# Reading an antibody interface on a bacterial thioesterase

The surface this antibody Fv covers on its target, a bacterial thioesterase, consists of β-strands, a short loop and a stretch of helix. It mixes hydrophobic side chains with arginines and aspartates.

Target sequence: MDLAATLTFTVTDDDTAVAVGSGSLPVLGTPRLLAWCEAATCAAIDPTLADGSTSVGTRIQFEHLAASPVGAEVEVTATASYADGRLVRFVVAARHGHGGKVVASGEVTRVVVDAERFLGRL

Starting Fv: VH: QVQLQQSGPRLVRPSQTLSLTCAISGDSITSFFYSWSWIRQSPSRGLEWLGRTYYLFYWYNEYAVSVKSRITVNPDTSRNQFTLQLNSVTPEDTALYYCARLGFDSSTDYKDYWGQGTLVTVSS VL: QSALTQPASVSGSPGQSITISCTGTSSEIVSINKVTWYQQHPDKAPKVLLYYADKRPSGVSSRFSGSKSGNTASLTISGLQAEDQADYHCSSPTTSYTFVFGGGTKLTVL

The two are predicted to dock like this:
């Protein structure tokens, strides 16, 4: 009913900045954390989509505010703050555990598209 | 600053096609996160959203059920404008017509822009 | 019949608070959570006051607030002023990606 989701991830060696090519340190890479936030937005919106529809990310505003070492648990939340048919804006946040230290905050906008039409125009 | 400038005839005969144009300055018709709508207003029906066109990876059109069989809204990217065509008009289509950029929302502010309005009379 | 219903008119005296309702007639067509409120003065285009039921764009006075209960969104104008005399409209996207407006409400400031 409400557009919201919470996901939890554990940082692995494959998720580090050095592993994803976004830096040299063995801590959670910003691109990977953003991907986890997008996954939460997908989890929030996917149950509302008709067959053949999906969503794609477009506008992103994001702050990565704390480091997460390999083995850390990161809880990611996405909550809709605006929706107009095909367009949904999510407030996203990441924390070390429920109610814990803030790791990231931001906004992610998704657009609902027909999958075949979208791919057919590539 | 965004401005929408409307043009088109103010008198249309019954059974003809009503055509209006909305020229856009200060923005692009392909701007993400905005849709380009036609809305009309009359004393008997109040505000009535008619339809829109917009670009989010590809072009979409949506039309109100009440006019869907008669309406076309087309973008023109080369002239940075969009048009309304309403076929087979009757006196019930007499109204003040607006074009508008309606935001899908922005990360910082929600703001609509409306054209100046065109009063179209459908009469013999 | 519109999917959104508003009272035709409301009135109030300066300094009072008034509330204008916007009721969804079918939850399968519109969601009250997505209502936009517009103010329209005579001979002018509508101007957004609230979106997504209760969010206020920058530049809009905090005297305008939104709430919802059940399938009704409400616009409240506190500290009523003479310039608040206008028509007020609600709108919502539909489940088929179209839009609908309510019938509009004329506010008279006595």
């Amino acid at each position: 009913m409400d557009l919201a989701a919470t996901l939890t991830f554990t940082v692995t060696d494959d998720d580090t900045a050095v592993a994803v090519g976004s830096g040299s340190l063995p801590v959670l890479g910003t691109p990977r954390l953003l991907a986890w936030c997008e996954a939460a937005t997908c989890a929030a919106i996917d149950p509302t989509l008709a067959d053949g529809s999906t969503s794609v990310g477009t506008r992103i505003q994001f702050e990565h505010l704390a480091a997460s070492p390999v083995g850390a648990e990161v809880e990611v939340t996405a909550t809709a703050s605006y929706a107009d048919g095909r367009l949904v804006r999510f407030v996203v946040a990441a924390r070390h555990g429920h109610g814990g230290k803030v790791v990231a905050s931001g906004e992610v906008t998704r657009v609902v598209v027909d999958a075949e039409r979208f791919l057919g125009r590539l | 600053q965004v401005q929408l400038q409307q043009s088109g005839p103010r008198l249309v005969r019954p059974s003809q096609t009503l055509s209006l144009t909305c020229a856009i300055s200060g923005d692009s018709i392909t701007s993400f996160f905005y849709s380009w709508s036609w809305i009309r207003q009359s004393p008997s029906r109040g505000l009535e959203w008619l339809g829109r066109t917009y670009y989010l990876f590809y072009w979409y059109n949506e039309y109100a059920v009440s006019v869907k069989s008669r309406i076309t809204v087309n973008p023109d990217t080369s002239r940075n404008q969009f048009t309304l065509q309403l076929n087979s008009v009757t006196p019930e289509d007499t109204a003040l017509y607006y074009c508008a950029r309606l935001g899908f929302d922005s990360s910082t502010d929600y703001k609509d822009y409306w054209g100046q309005g065109t009063l179209v009379t459908v009469s013999s | 019949q519109s999917a959104l219903t508003q009272p035709a008119s409301v009135s109030g005296s300066p300094g009072q608070s008034i509330t204008i309702s916007c009721t969804g007639t079918s939850s399968e067509i519109v969601s009250i959570n997505k209502v936009t409120w517009y103010q329209q003065h005579p001979d002018k285009a509508p101007k957004v006051l609230l979106y997504y039921a209760d969010k206020r764009p920058s530049g809009v006075s905090s005297r305008f607030s939104g709430s919802k209960s059940g399938n009704t969104a409400s616009l409240t104008i506190s500290g009523l002023q003479a310039e608040d005399q206008a028509d007020y409209h609600c709108s919502s996207p539909t489940t088929s990606y179209t839009f609908v407006f309510g019938g509009g409400t004329k506010l008279t400031v006595l």

Every structure and every effect of a mutation here comes from computer prediction, not measurement. Binder residues carry a VH or VL prefix, the rest belong to the target, and numbering runs sequentially along each chain. Each mutant is made from and compared with the baseline, the best design so far.

## VH Phe57Glu

What does VH Phe57Glu do to the predicted strength of the complex? It weakens it. An aromatic ring in CDR-H2 becomes a negative charge, but neither the starting design nor the mutant is placed reliably on the target, so contacts cannot explain the loss.

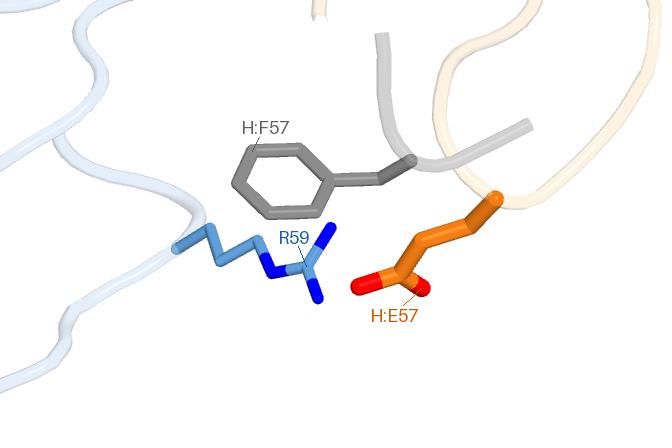
VH Phe57Glu near Arg59, with the old side chain gray, the new one orange and target residues blue. The close-ups each come from a single predicted structure, whose polar contacts are dashed; the text follows the consensus of the predictions, so the two can differ.

## VH Tyr58Arg

How does VH Tyr58Arg stack up against the baseline on predicted binding? It falls behind. The neighboring ring becomes a positive charge, and with the binder's position still uncertain, no particular contact can be blamed.

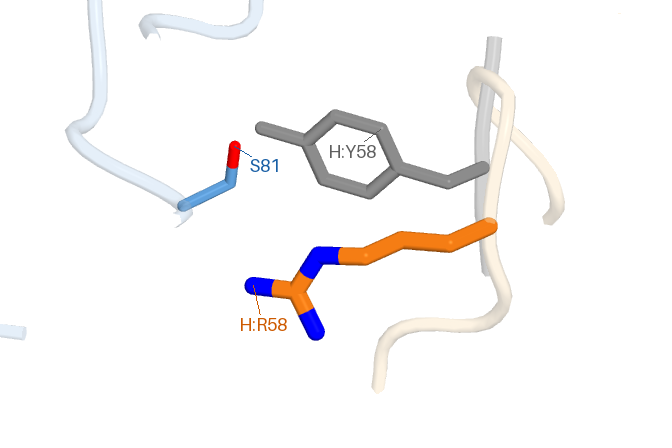
VH Tyr58Arg, shown with target Ser81.

## VH Tyr58Thr and VH Phe104Trp

Do VH Tyr58Thr and VH Phe104Trp make a better, worse or equivalent predicted binder? A worse one. CDR-H2 loses a ring while CDR-H3 gains a larger one. Their effects cannot be separated, and there is no dependable structure to consult.

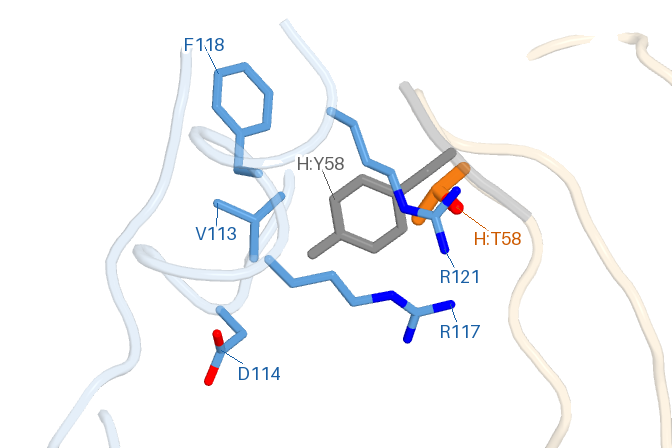
VH Tyr58Thr with target Val113, Asp114, Arg117, Phe118 and Arg121.

## VH Phe104Met and VL Tyr97Gln

What do VH Phe104Met and VL Tyr97Gln do to the modelled complex? They strengthen it, and both enter the baseline. The binder now has a credible position, with VH Met104 against Asp84 and VL Gln97 making no consistent contact. A flexible methionine may fit where a rigid ring does not, though either mutation could be responsible.

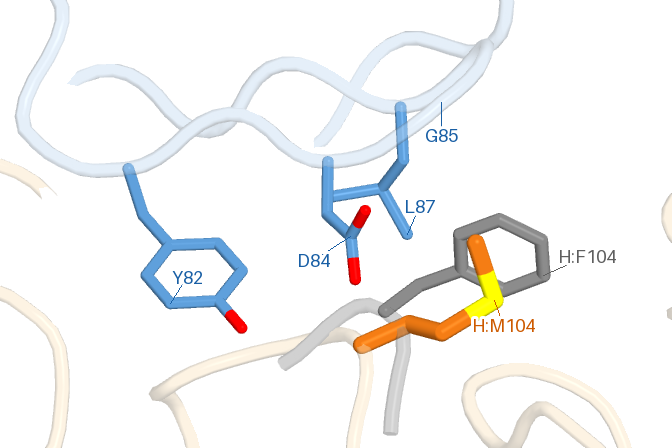
VH Phe104Met with target Tyr82, Asp84, Gly85 and Leu87.

## VH Leu56Phe

Where does VH Leu56Phe stand against the baseline on predicted binding? Far ahead, and it is carried forward. Both side chains rest on Leu87 and Val111, so the larger ring probably fills this hydrophobic patch better. Elsewhere, VH Asp105 gains a hydrogen bond to Tyr82, VL Lys34 settles against Tyr82 and VL Pro93 meets Asp84, while VH Phe57 leaves Val111.

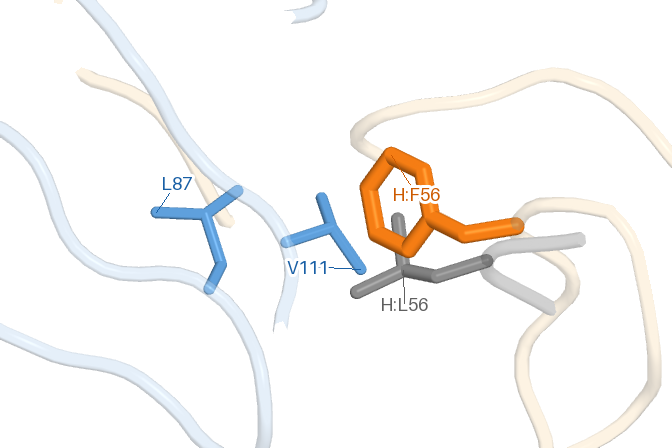
VH Leu56Phe beside target Leu87 and Val111.

## VL Pro93Leu

Is VL Pro93Leu expected to bind better, worse or about the same? Worse. Leucine keeps proline's contact with Asp84, and VL Gln97 gains a hydrogen bond to the Gly85 backbone, but VL Lys34 comes off Tyr82. Proline's rigidity may help hold the VL loops in place.

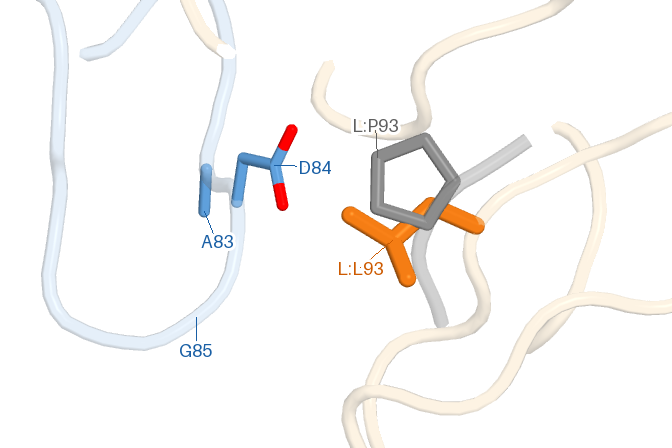
VL Pro93Leu with target Ala83, Asp84 and Gly85.

## VH Phe33Met and VH Ser107Leu

How do VH Phe33Met and VH Ser107Leu affect the complex's computed strength? They reduce it sharply. VH Phe33 covers Thr58, Arg59 and Leu87; methionine trades Thr58 for Thr109, leaving Thr58 to VH Phe32. VH Ser107 only grazes Arg59, whereas leucine presses on Arg59 and Arg89. Losing the ring or crowding these charges with a nonpolar group could each be costly.

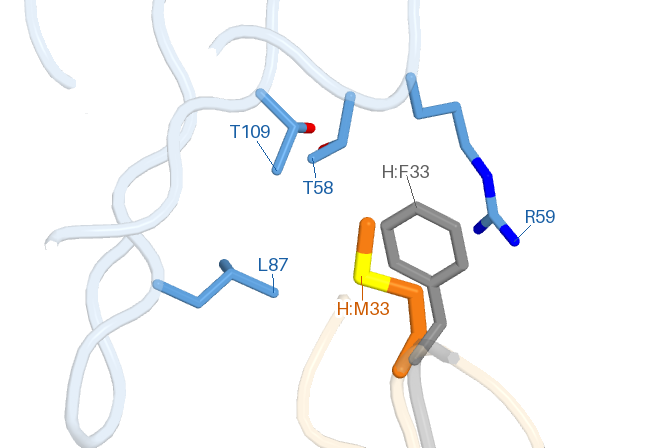
VH Phe33Met among target Thr58, Arg59, Leu87 and Thr109.

## VH Tyr54Asn and VL Pro93Met

How does VH Tyr54Asn with VL Pro93Met compare with the baseline on predicted binding? It lands far behind. In the baseline, VH Tyr54 hydrogen-bonds to the Arg86 backbone and VL Pro93 lies against Asp84. The mutant cannot be placed reliably, perhaps because both supports around the target's loop change at once.

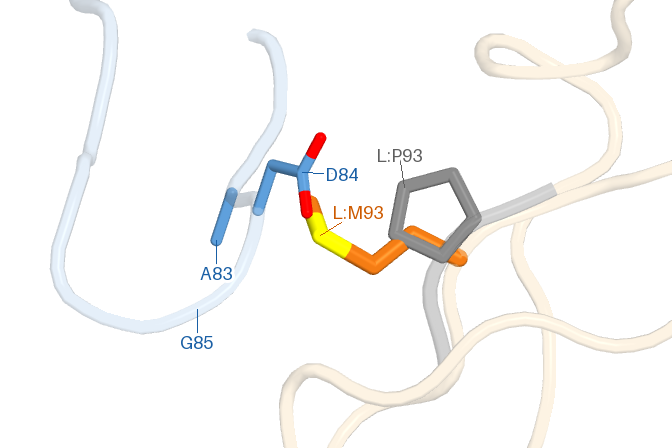
VL Pro93Met with target Ala83, Asp84 and Gly85.

## VH Phe57Tyr and VH Tyr58His

Is the mutant with VH Phe57Tyr and VH Tyr58His a better, worse or equivalent predicted binder? Much worse. VH Phe57 normally nestles against Val56, Thr58 and Phe118. VH Tyr58 lies along Val113, Arg117, Phe118 and Arg121 and hydrogen-bonds to the Asp114 backbone.

In the mutant the binder shifts: VH Tyr57 brushes Arg32 and Ala35, and VH His58 hydrogen-bonds to Thr12 and Asp15. The more polar pair seems to suit the original patch poorly.

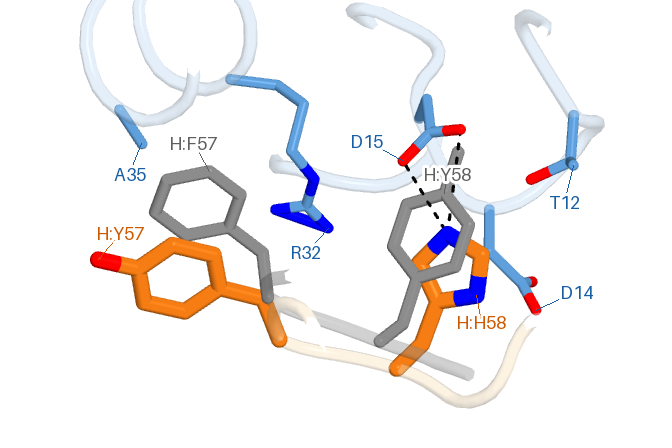
VH Phe57Tyr and VH Tyr58His with target Thr12, Asp14, Asp15, Arg32 and Ala35.

## VL Lys34Tyr and VL Gln97Tyr

What do VL Lys34Tyr and VL Gln97Tyr do to predicted affinity? They lower it greatly. VL Lys34 lies on Tyr82 and forms a salt bridge with Asp84, while its replacement contacts Ala83 instead. VL Tyr97 keeps glutamine's contact with Gly85 and adds Arg86, but VH Asp105 loses its hydrogen bond to Tyr82. The lost polar interactions are plausible causes.

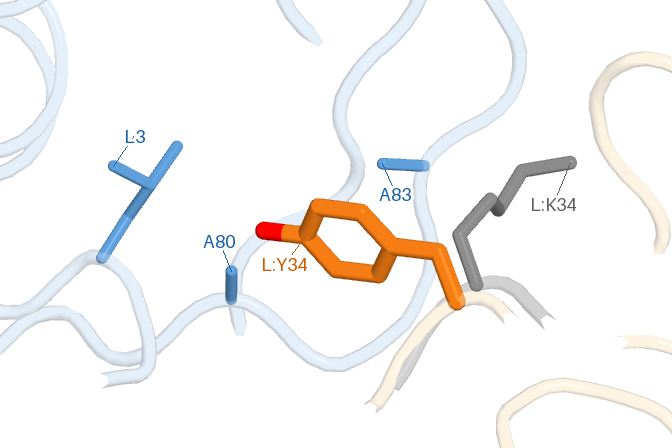
VL Lys34Tyr with target Leu3, Ala80 and Ala83.

## VH Gly103Thr and VL Gln97Tyr

How does VH Gly103Thr with VL Gln97Tyr stack up on modelled binding? It comes out ahead and becomes the baseline. VL Tyr97 again spans Gly85 and Arg86, now hydrogen-bonding to the latter. VH Thr103, like glycine, only skims Asp84. VH Met104 reaches Leu87, VL Pro93 reaches Ala83, and VH Ser106 gains a backbone hydrogen bond to Arg89. Threonine may steady CDR-H3, but the credit belongs to the pair.

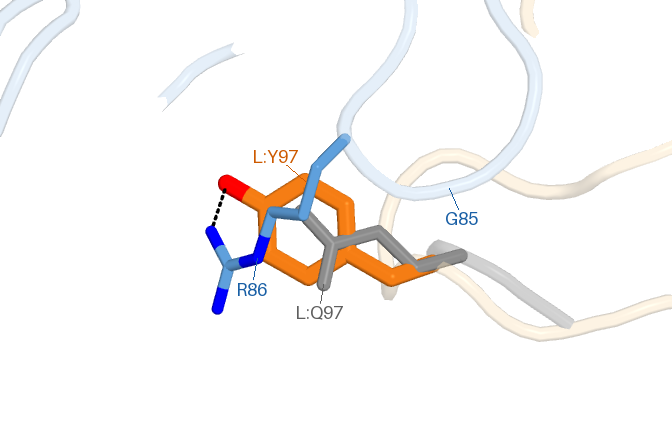
VL Gln97Tyr beside target Gly85 and Arg86.

## VL Lys34Tyr

Is VL Lys34Tyr alone a better, worse or equivalent predicted binder? A worse one. Tyrosine covers Ser81, Tyr82 and Ala83 and hydrogen-bonds to the Tyr82 backbone, but forfeits the Asp84 salt bridge. Hydrogen bonds from VH Asp105 to Tyr82 and VL Ser31 to Ser81 also go, and VH Met104 leaves Leu87. Broader packing apparently cannot repay these losses.

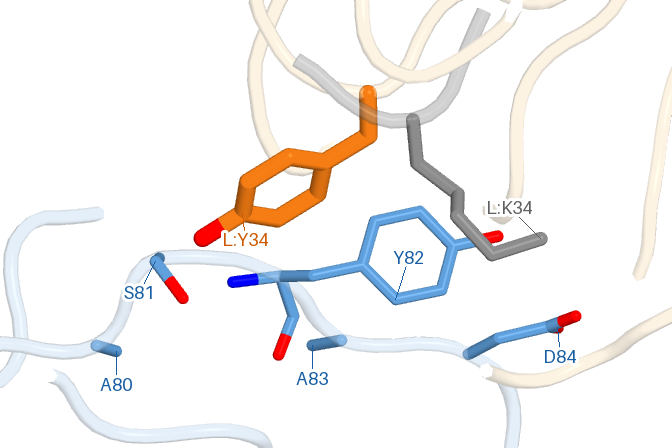
VL Lys34Tyr along target Ala80 through Asp84.

## VH Tyr54Asp

What does VH Tyr54Asp do to the modelled complex? It weakens it. Aspartate replaces a hydrogen bond to the Arg86 backbone with a salt bridge to its side chain, and VH Phe56 and VH Tyr58 also engage Arg86. However, VH Arg52 loses its salt bridge with Asp84, and hydrogen bonds from VH Tyr60 to Val112 and VL Ser31 to Ser81 disappear. The new charge pair seems to disrupt more than it adds.

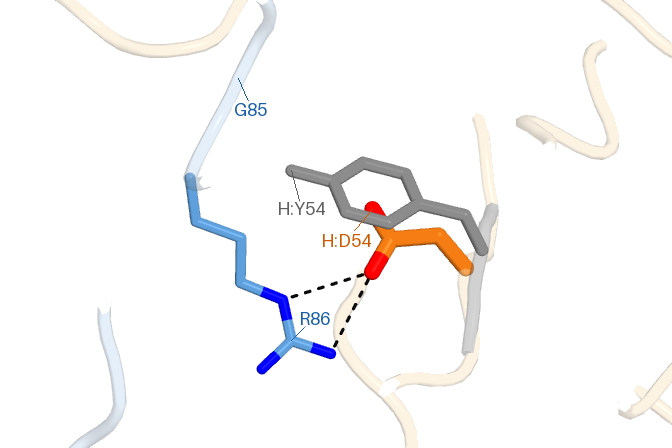
VH Tyr54Asp beside target Gly85 and Arg86.

## VH Phe57Leu and VL Lys34Tyr

Where do VH Phe57Leu and VL Lys34Tyr leave predicted binding relative to the baseline? Far behind. VH Leu57 keeps Phe118 but loses Val56 and Thr58, and VL Tyr34 again gives up the Asp84 salt bridge. Since VL Lys34Tyr alone costs less, the smaller leucine probably adds to the damage.

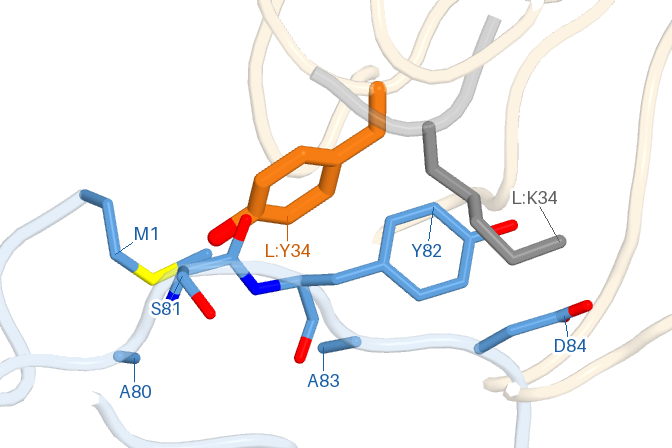
VL Lys34Tyr with target Met1 and Ala80 through Asp84.

## VH Met104Asn and VL Tyr97Trp

Are VH Met104Asn and VL Tyr97Trp expected to make binding better, worse or equivalent? Much worse. VH Met104 sits on Asp84 and Leu87, and VL Tyr97 on Gly85 and Arg86. Asparagine is shorter and polar, while tryptophan is bulkier and lacks the hydroxyl. Either could hurt, but the mutant's placement is too uncertain to show how.

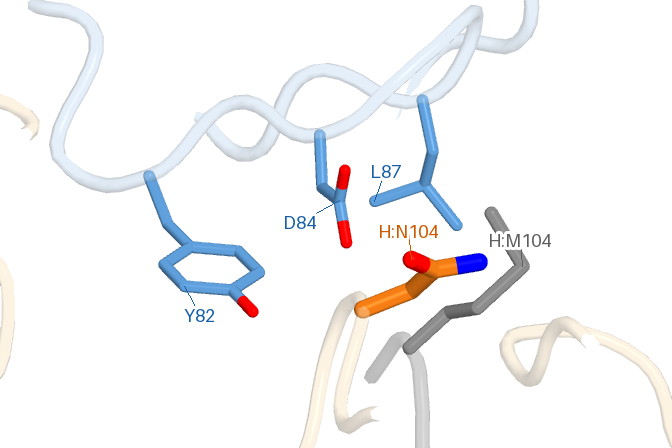
VH Met104Asn with target Tyr82, Asp84 and Leu87.

## VL Glu28Asp and VL Lys34Tyr

What do VL Glu28Asp and VL Lys34Tyr do to the complex's predicted strength? They lower it. Neither acid at VL position 28 holds a lasting target contact, and VL Tyr34 again exchanges the Asp84 salt bridge for broader packing. The outcome resembles VL Lys34Tyr alone, suggesting that the shorter acid matters little.

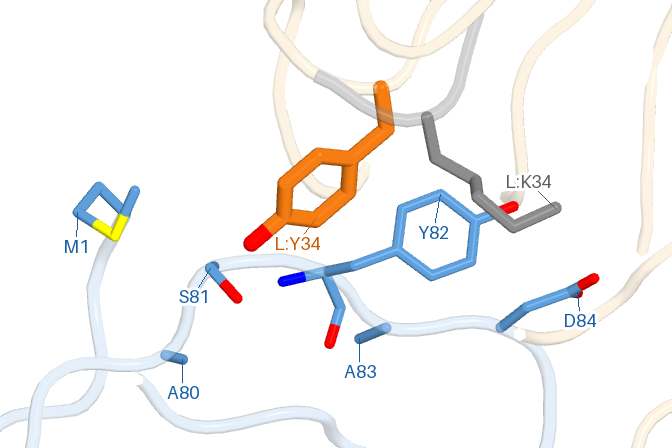
VL Lys34Tyr near target Met1 and Ala80 through Asp84.

## VH Tyr60Arg and VH Ser106Ile

How does VH Tyr60Arg with VH Ser106Ile fare against the baseline on computed binding? It trails by a wide margin. VH Arg60 keeps tyrosine's hydrogen bond to the Val112 backbone but puts a positive charge against Arg86. VH Ile106 meets Tyr82 and loses the backbone hydrogen bond to Arg89, and VH Asp105 loses its own to Arg59. Repulsion, a disturbed CDR-H3 or both may outweigh the contacts gained elsewhere.

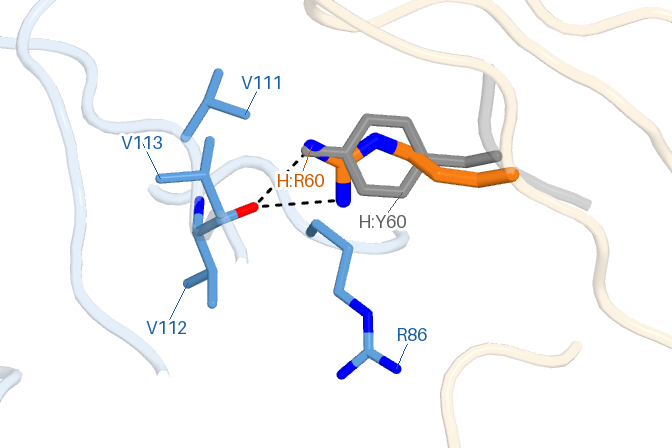
VH Tyr60Arg with target Arg86, Val111, Val112 and Val113.

## What this surface asks of a binder

The best design carries VH Leu56Phe, VH Gly103Thr and VH Phe104Met, with VL back at its starting sequence. It is predicted to bind far better than the start, through a confidently modelled interface.

Final Fv: VH: QVQLQQSGPRLVRPSQTLSLTCAISGDSITSFFYSWSWIRQSPSRGLEWLGRTYYFFYWYNEYAVSVKSRITVNPDTSRNQFTLQLNSVTPEDTALYYCARLTMDSSTDYKDYWGQGTLVTVSS VL: QSALTQPASVSGSPGQSITISCTGTSSEIVSINKVTWYQQHPDKAPKVLLYYADKRPSGVSSRFSGSKSGNTASLTISGLQAEDQADYHCSSPTTSYTFVFGGGTKLTVL

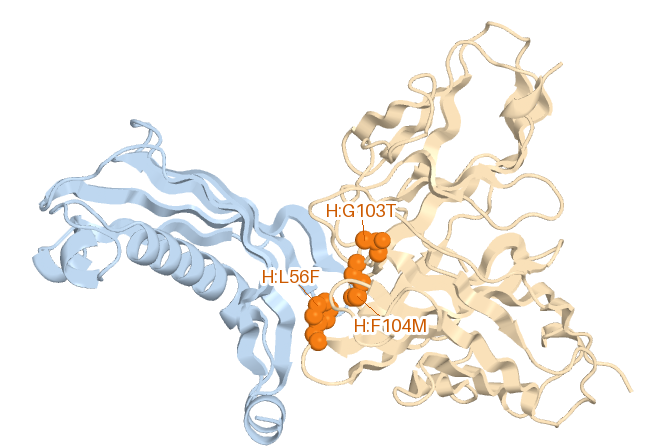
The final complex, with the target pale blue, the binder pale orange and side chains that differ from the start as orange spheres.

The predictions favor aromatic rings over the target's strands and helix: VH Phe56 on Leu87 and Val111, VH Phe57 and VH Tyr58 around Phe118, and probably VH Phe33 by Thr58. They also favor complementary charges, with VL Lys34 and VH Arg52 at Asp84, and VH Asp105 at Arg59 and Arg89, although only the lysine is tested by mutation.

From Asp84 to Leu87, the preferred arrangement has rigid VL Pro93, flexible nonpolar VH Met104, and hydrogen-bonding VH Tyr54, VH Tyr60 and VL Tyr97, several of them tested only in pairs. The predictions argue against smaller or charged replacements for the CDR-H2 rings, a positive charge beside Arg86, and trading a salt bridge with Asp84 for extra contact elsewhere.